Mutational analysis of a minibinder against a Bacteroidales glycosyl transferase

The target was a glycosyl transferase family 1 domain-containing protein from Bacteroidales.

Target sequence: MATLIFDNTLSGHHLEYLNHIYKGAIQRTDEKFVFAVPRQEWNNVREKCEWPQADNIRWVMLDDYECQDVSKGSMLVRCFKLSRLVKRVALNENVSKIKLISLAGVIPFLPLMLPSEVKLSGIIYKIYLRAPKKGFRGLIDKFRYTIMARSRLMDKVFILNDPRSAERLNKIYDSRRFISLADPVPQPDMNEVRNLRPILNIPSSATVFLHFGSMDKRKGTLEILRALNVMPKQEHFNRYFIFAGRVGDNLKDQFYSLAKDAESKGAHIIIRDEFCSYELLHSLCHTSDVILIPYLLTDLSSGALGYAALHHKPVIGPASGLIGELINDNNLGLTLSCINQEMLAKSFSVDIPYEESMYAEKNSIYLFTKTILDS

Starting binder sequence: MNLITEEEKEYLRNNPKPGSVFKVIYKMYKRRFGDPFSEFDEFFDSDYDDEFKEEFGDDPDDEFIDDFIDEF

The two are predicted to dock like this:
């Protein structure tokens, strides 16, 4: 009997994760997999991902109207509709296991809808322990997690890159089902990773700070720029700041205004306001000395930590939340007790000790796919 | 174990309970899976008319659905 891999979106890290899982699944020639994905999004991405044909893989296309319908209505209505869609595919394909790229959207309905012999697993990205609610909303969270921890249909609940919370959830619910899941970083061909300082006109003696990825208010992008605006002119000497990634539409006006003002005060700012390929990101990390992740939202994992660790570059980030725990537990760099312009400005002159860590090895694509597919 | 603290219980007793949908879901879970849910009895296993109300309009917080996208 087959294992169903299901996702109703193929954007962002969903596509990356699905691609990793697919590449692992084709290697397991004694196992059968059904991949269920949106038809429209699959047509848009399949040539980019180079998914070879394999005898053990079956693709199921989710109809466009179905995918649109499951995103309409209240939260409970959406949860029911998505659960009904997953159930129908699982029964039509006669699967014994279901692995959801996003599990939360089907709890509490899907476990009530499945035959008792079907096992359900999936990924949780945001857990209630890091953002607890009061009152009935909090009670619903605890009920939903009891379902995941205790229902016989449930197999594994993969908590993205949060070993402390997985351990805590297992203790709270007297369970072994919560598993911390690697947050994988794409591995480059290291022979193609380049020092970009000559191309970017950065002196070889300069200290280079990198902030990368899709830029929005939660990542502290504006706080970096505000820090550059309060630094004395002499402190800008020989320090270069690279901002690489698409600047969010809501951020653009403030971003460029603050950057222009900081440059007038002596800051050296390089802006790559575009989608950055894996190769470019790896070259930027190699080129840089320090990776800036001064995130304001700290209760989620970040792929930037894996990039920094892979290139042996220290980070500057928050002391709080999951991000702070990951930095401190793995000796990845400097944490700040508060993310603001004054603390950031001070941090740029700190000699940050780098220590060898196993973080990149613990967050490999191999471990990500093995953890999901072995269950 | 005490998943629901005494402070939480006191708060819940003093604040409106949810509508019938979660009470129905709760009954289905108890019937199918048994004892692991008994700690929720006080708050989900009560008598009331079976009506579906819009007590859960759009949830502004989206806690039921992980739709976070972290793109580079």

All structures were computed, and every effect on binding is a prediction drawn from them, not a measurement.

Round 1. For Y29F/F40Y, predicted binding was worse than for the starting design. Binder Tyr29, in helix 2, had hydrogen-bonded to the backbone of target Pro108, a bond that phenylalanine, lacking the hydroxyl, could not make. The pose shifted, and the ring lay against target Phe143 and Thr146. In helix 3, Phe40 had touched target Leu139, Lys142, Phe143 and Thr146, whereas Tyr40 held no stable contact. Either loss could have contributed.

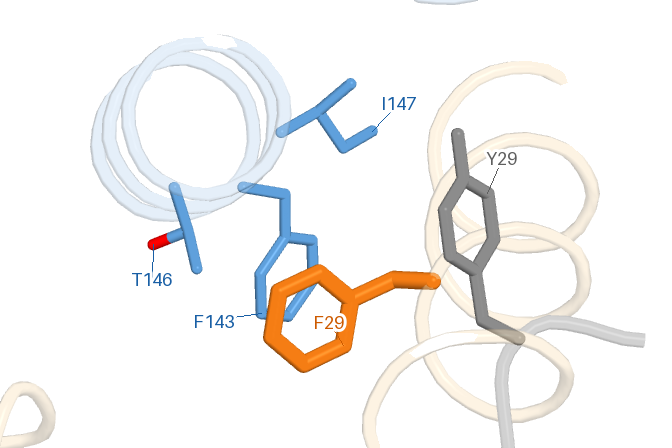
Y29F near target Phe143, Thr146 and Ile147, with the old binder overlaid on the new pose (old side chain gray, new orange, target residues blue). The close-ups each come from a single predicted structure, whose polar contacts are dashed; the text goes by what most predictions agree on, which may be fewer bonds.

Round 2. Introducing E63Y left predicted affinity essentially unchanged. Binder Glu63, in helix 5, had no lasting contact, and in a shifted pose tyrosine only grazed target Met75, Ile140 and Arg144, probably too lightly to matter.

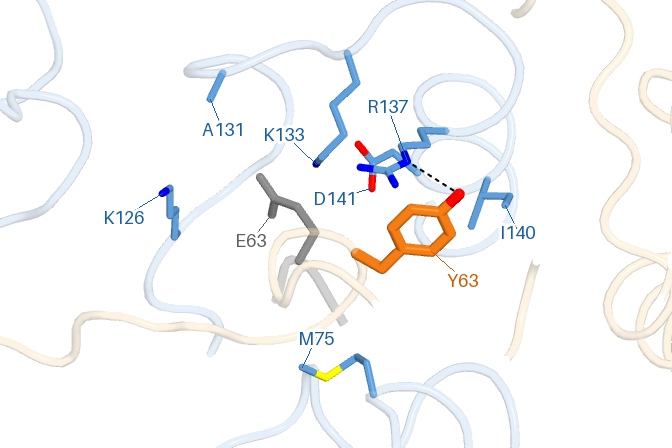
E63Y with target residues including Met75, Arg137 and Ile140.

Round 3. F64L registered as flat in predicted affinity. Binder Phe64, in helix 5, had rested on target Ile140 and Arg144, while leucine found no consistent partner as the pose moved. The ring's contacts apparently added little at this stage.

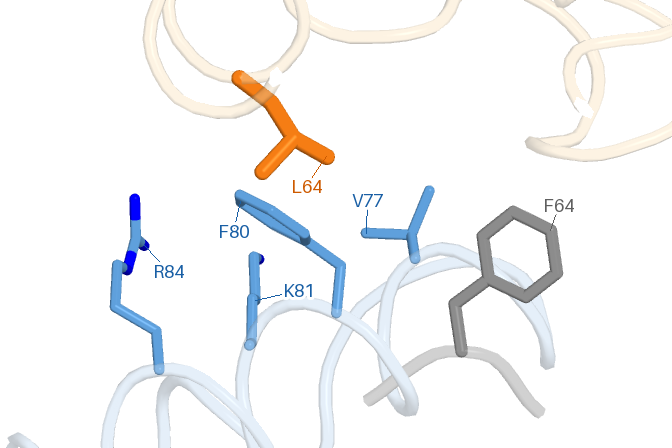
F64L near target Val77, Phe80, Lys81 and Arg84, with the old binder overlaid on the new pose.

Round 4. The M1L/F43W variant was predicted to perform far better than the starting design and became the working design. In helix 3, Phe43 had contacted only target Leu139, but the larger Trp43 also reached Phe136, Ile140 and Phe143. At the binder's N-terminus, Met1 had brushed target Ile172, and Leu1 made no steady contact. The pose changed, with binder Leu3 leaving target Lys142 and Tyr173 for Leu112. The gain may have reflected this repositioning and could not be assigned to either mutation alone.

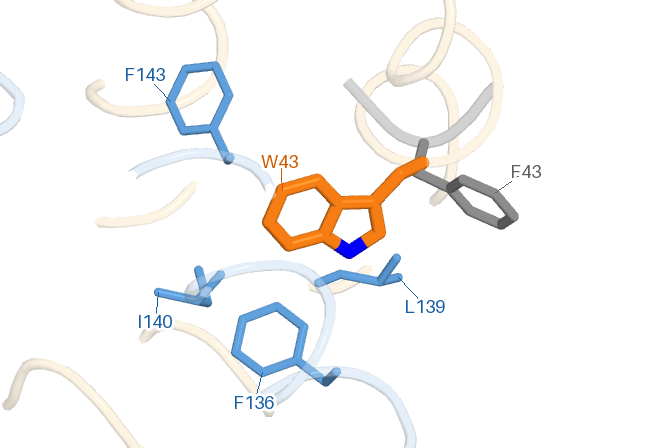
F43W with target Phe136, Leu139, Ile140 and Phe143.

Round 5. The prediction for L3R/F68L was no appreciable change in binding. Arginine at binder loop position 3 gave up the contact with target Leu112, while Leu68 in helix 5 kept the phenylalanine's contacts with target Phe80 and Phe109. A smaller hydrophobic side chain seemed adequate there.

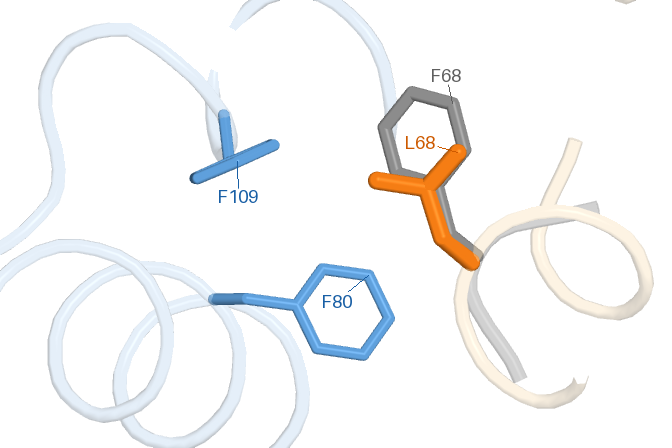
F68L with target Phe80 and Phe109.

Round 6. With F22Y/D67A in place, modelled binding was about the same as for the working design. In helix 2, Tyr22 stayed on target Leu76 and Pro108 and exchanged Phe143 for Ile140. In helix 5, Ala67 still touched target Phe80 but lost the aspartate's salt bridge to Arg84, which therefore appeared dispensable in this combination.

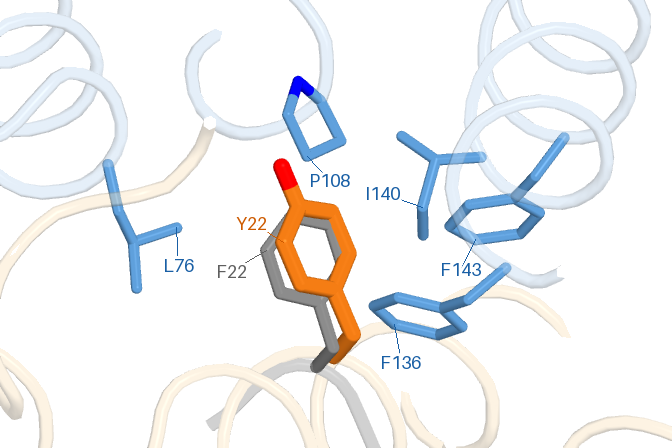
F22Y with target Leu76, Pro108, Phe136, Ile140 and Phe143.

Round 7. For E54P, predicted binding was worse. Binder Glu54, in helix 4, had formed a salt bridge with target Arg137, which proline scarcely reached. Losing the charge pair was a plausible cause, although proline, which has no backbone NH, may also have disturbed the helix.

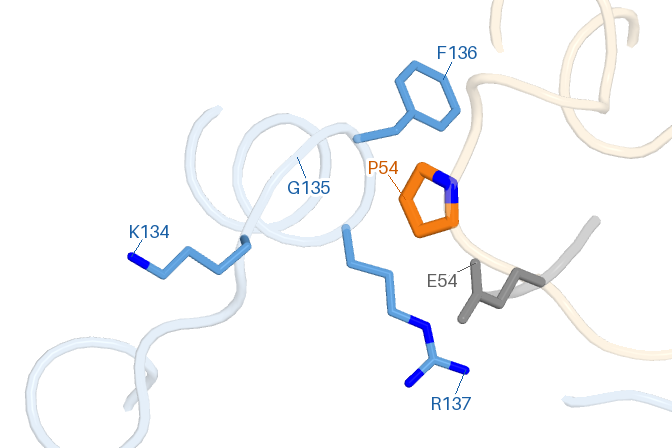
E54P near target Lys134, Gly135, Phe136 and Arg137, with the old binder overlaid on the new pose.

Round 8. Introducing F37M/F44E into helix 3 decreased predicted affinity. Met37 retained the phenylalanine's contacts with target Phe143 and Thr146 but lost Ile147. Binder Phe44 had packed against target Phe143, whereas Glu44 had no stable partner. A carboxylate was probably a poor match for this nonpolar surface, though its effect was not isolated.

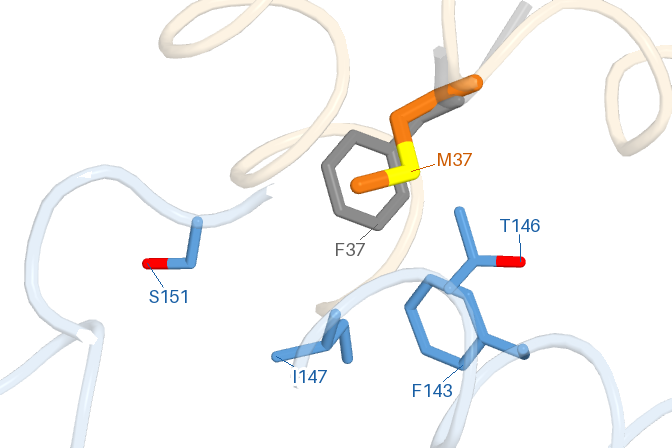
F37M with target Phe143, Thr146, Ile147 and Ser151.

Round 9. F37M/E55Y registered as level with the working design in predicted affinity. This time binder Met37 preserved the contacts with target Phe143, Thr146 and Ile147, hinting that F44E had been the costlier change in round 8. In helix 4, Tyr55 replaced the glutamate's salt bridge to target Arg137 with packing against Met75, Phe136, Arg137 and Ile140, possibly an even trade.

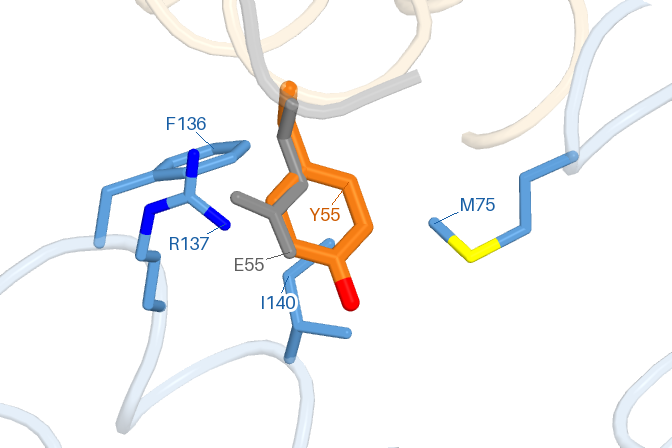
E55Y with target Met75, Phe136, Arg137 and Ile140.

Round 10. The I25Q/E54L variant was predicted to perform far worse than the working design. It could not be placed reliably on the target, so its contacts were unknown. Binder Ile25, in helix 2, had sat against target Pro108, Phe109 and Phe143, a hydrophobic patch likely to disfavor glutamine. Leucine at position 54 also removed the charge that had paired with target Arg137.

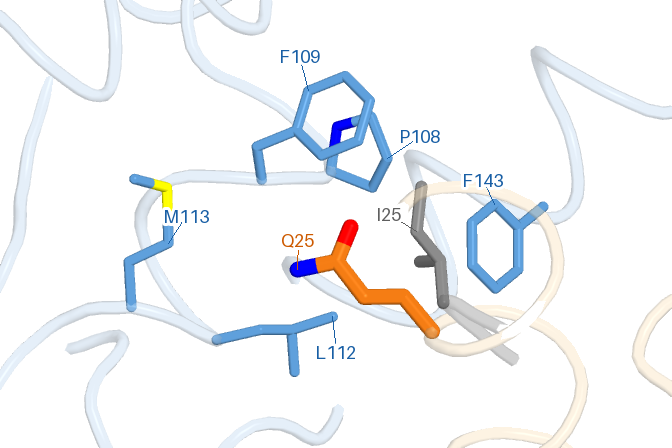
I25Q with target Pro108, Phe109, Leu112, Met113 and Phe143.

Round 11. The prediction for Y26H/M28L was stronger binding, and both helix 2 mutations entered the working design. Tyr26 had leaned on target Phe143, which His26 only skimmed, and Leu28 took over the methionine's contact with target Leu112. Binder Phe33 gained a contact with target Pro111, but others were lost, and the contacts did not clearly explain the improvement.

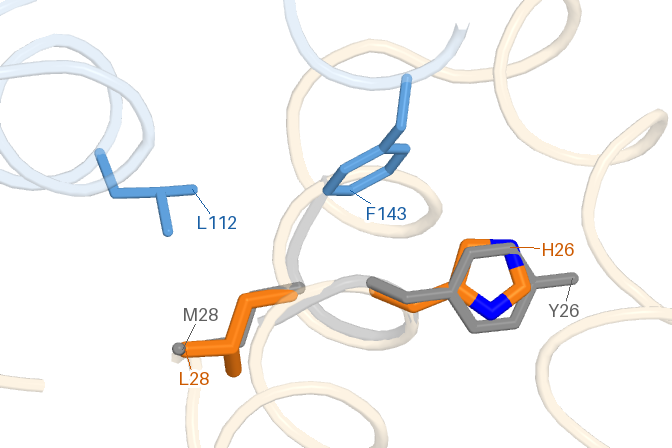
Y26H/M28L with target Leu112 and Phe143.

Round 12. With W43F in place, modelled binding was stronger than for the working design, and this reversion was carried forward. Binder Phe43 kept the tryptophan's contacts with target Phe136, Leu139 and Ile140, giving up Phe143. Binder Phe56 gained backbone-to-backbone hydrogen bonds with target Met75 and Leu76, perhaps because the smaller ring let helix 4 settle closer. Tryptophan was thus unnecessary in this background, despite its presence in round 4.

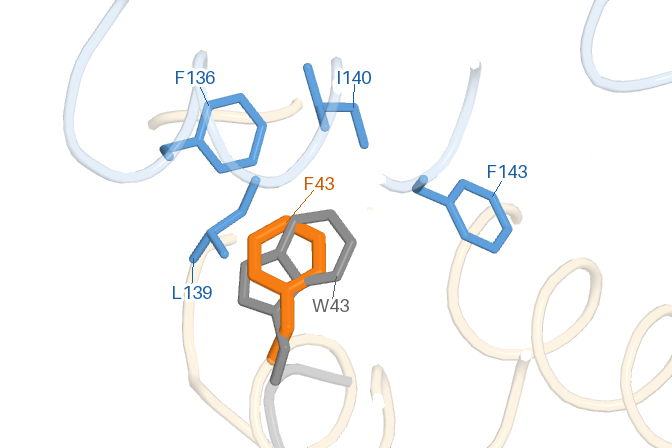
W43F with target Phe136, Leu139, Ile140 and Phe143.

Round 13. For I25S, predicted binding was far worse, and no dependable pose emerged. Small, polar serine was unlikely to replace binder Ile25 against target Pro108, Phe109 and Phe143. This single mutation showed the position's sensitivity and suggested that I25Q could have accounted for much of the loss in round 10.

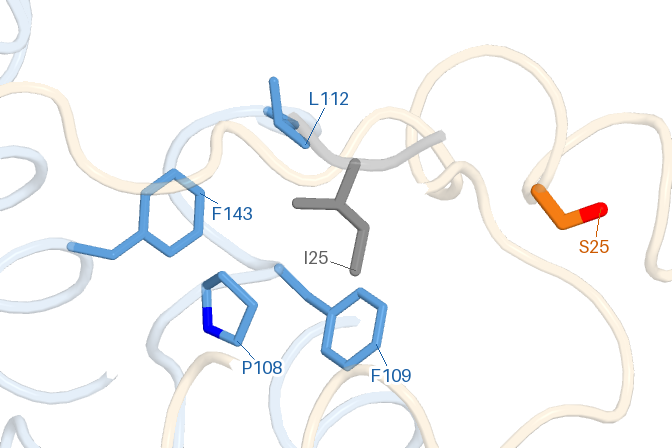
I25S near target Pro108, Phe109, Leu112 and Phe143, with the variant overlaid on the earlier design's pose.

Round 14. Introducing E55D/E71D decreased predicted affinity. Binder Asp55 kept the salt bridge to target Arg137. In helix 5, Asp71 stayed on target Phe80, but its salt bridge moved from Lys87 to Arg84 and it lost Met113. Binder Phe56 also lost its hydrogen bond to target Met75 and its packing on Ile140 and Arg144. The shorter side chains may have preserved charge pairing at the expense of the surrounding fit.

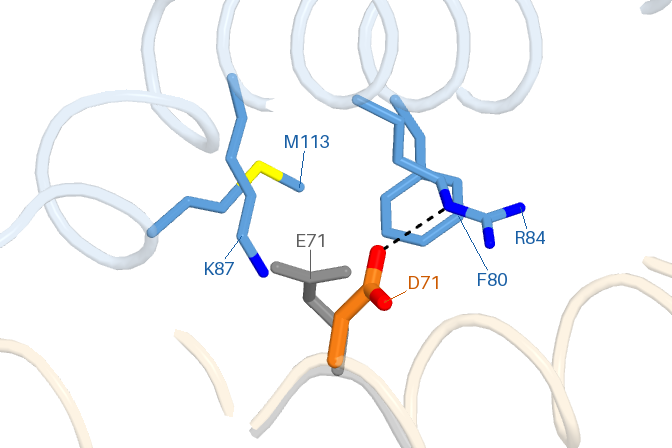
E71D with target Phe80, Arg84, Lys87 and Met113.

Round 15. F40W/F56M registered a drop in predicted affinity. Binder Trp40 kept target Lys142 and Phe143, added Leu139 and hydrogen-bonded to Thr146. In helix 4, Phe56 had packed against target Met75, Ile140 and Arg144, with backbone hydrogen bonds to Met75 and Leu76, whereas Met56 merely brushed Arg137. Binder Glu54 and Glu55 also lost their salt bridges to target Arg137. The contacts pointed toward F56M, but neither mutation was tested alone.

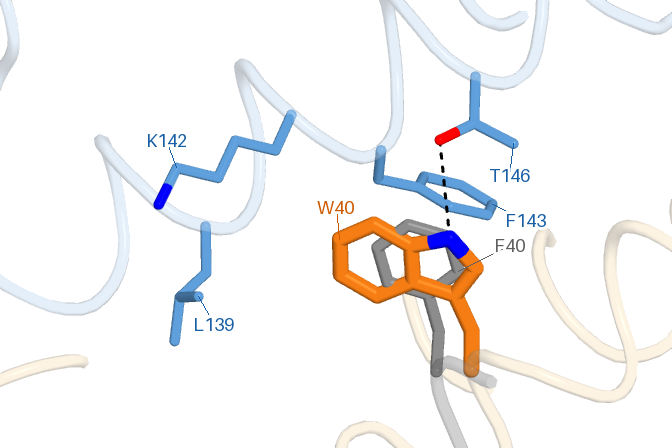
F40W with target Leu139, Lys142, Phe143 and Thr146.

The best design overall came from round 12. It differed from the start by M1L/Y26H/M28L, had a confidently modelled interface and was predicted to bind far better.

Final binder sequence: LNLITEEEKEYLRNNPKPGSVFKVIHKLYKRRFGDPFSEFDEFFDSDYDDEFKEEFGDDPDDEFIDDFIDEF

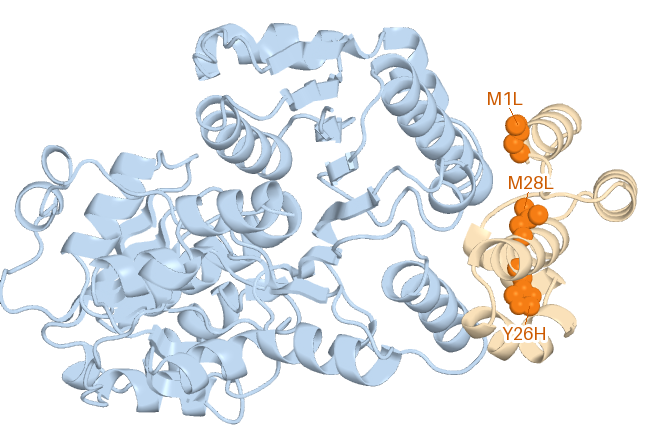
The final complex, with the target pale blue, the binder pale orange and side chains that differ from the start as orange spheres.

The predictions favored broad hydrophobic coverage of this target. The clearest requirement was a nonpolar side chain at binder position 25, with isoleucine against target Pro108, Phe109 and Phe143. Less directly, they supported binder Tyr29 bonding to the target's Pro108 backbone, phenylalanines at 40 and 44 against target Phe143, and Phe56 beside target Met75. Phenylalanine was preferred to tryptophan at 43, and His26 with Leu28 was favored as a pair. Glutamates at binder positions 54 and 71 suited target Arg137 and Lys87, while positions 22, 37, 55 and 68 accepted other hydrophobic or aromatic residues in the combinations tried. The predictions argued against polar residues at 25 and proline at 54 and, from paired mutations only, against a charge at 44, loss of the Tyr29 hydroxyl or Phe56 ring, and shortening Glu55 and Glu71 together.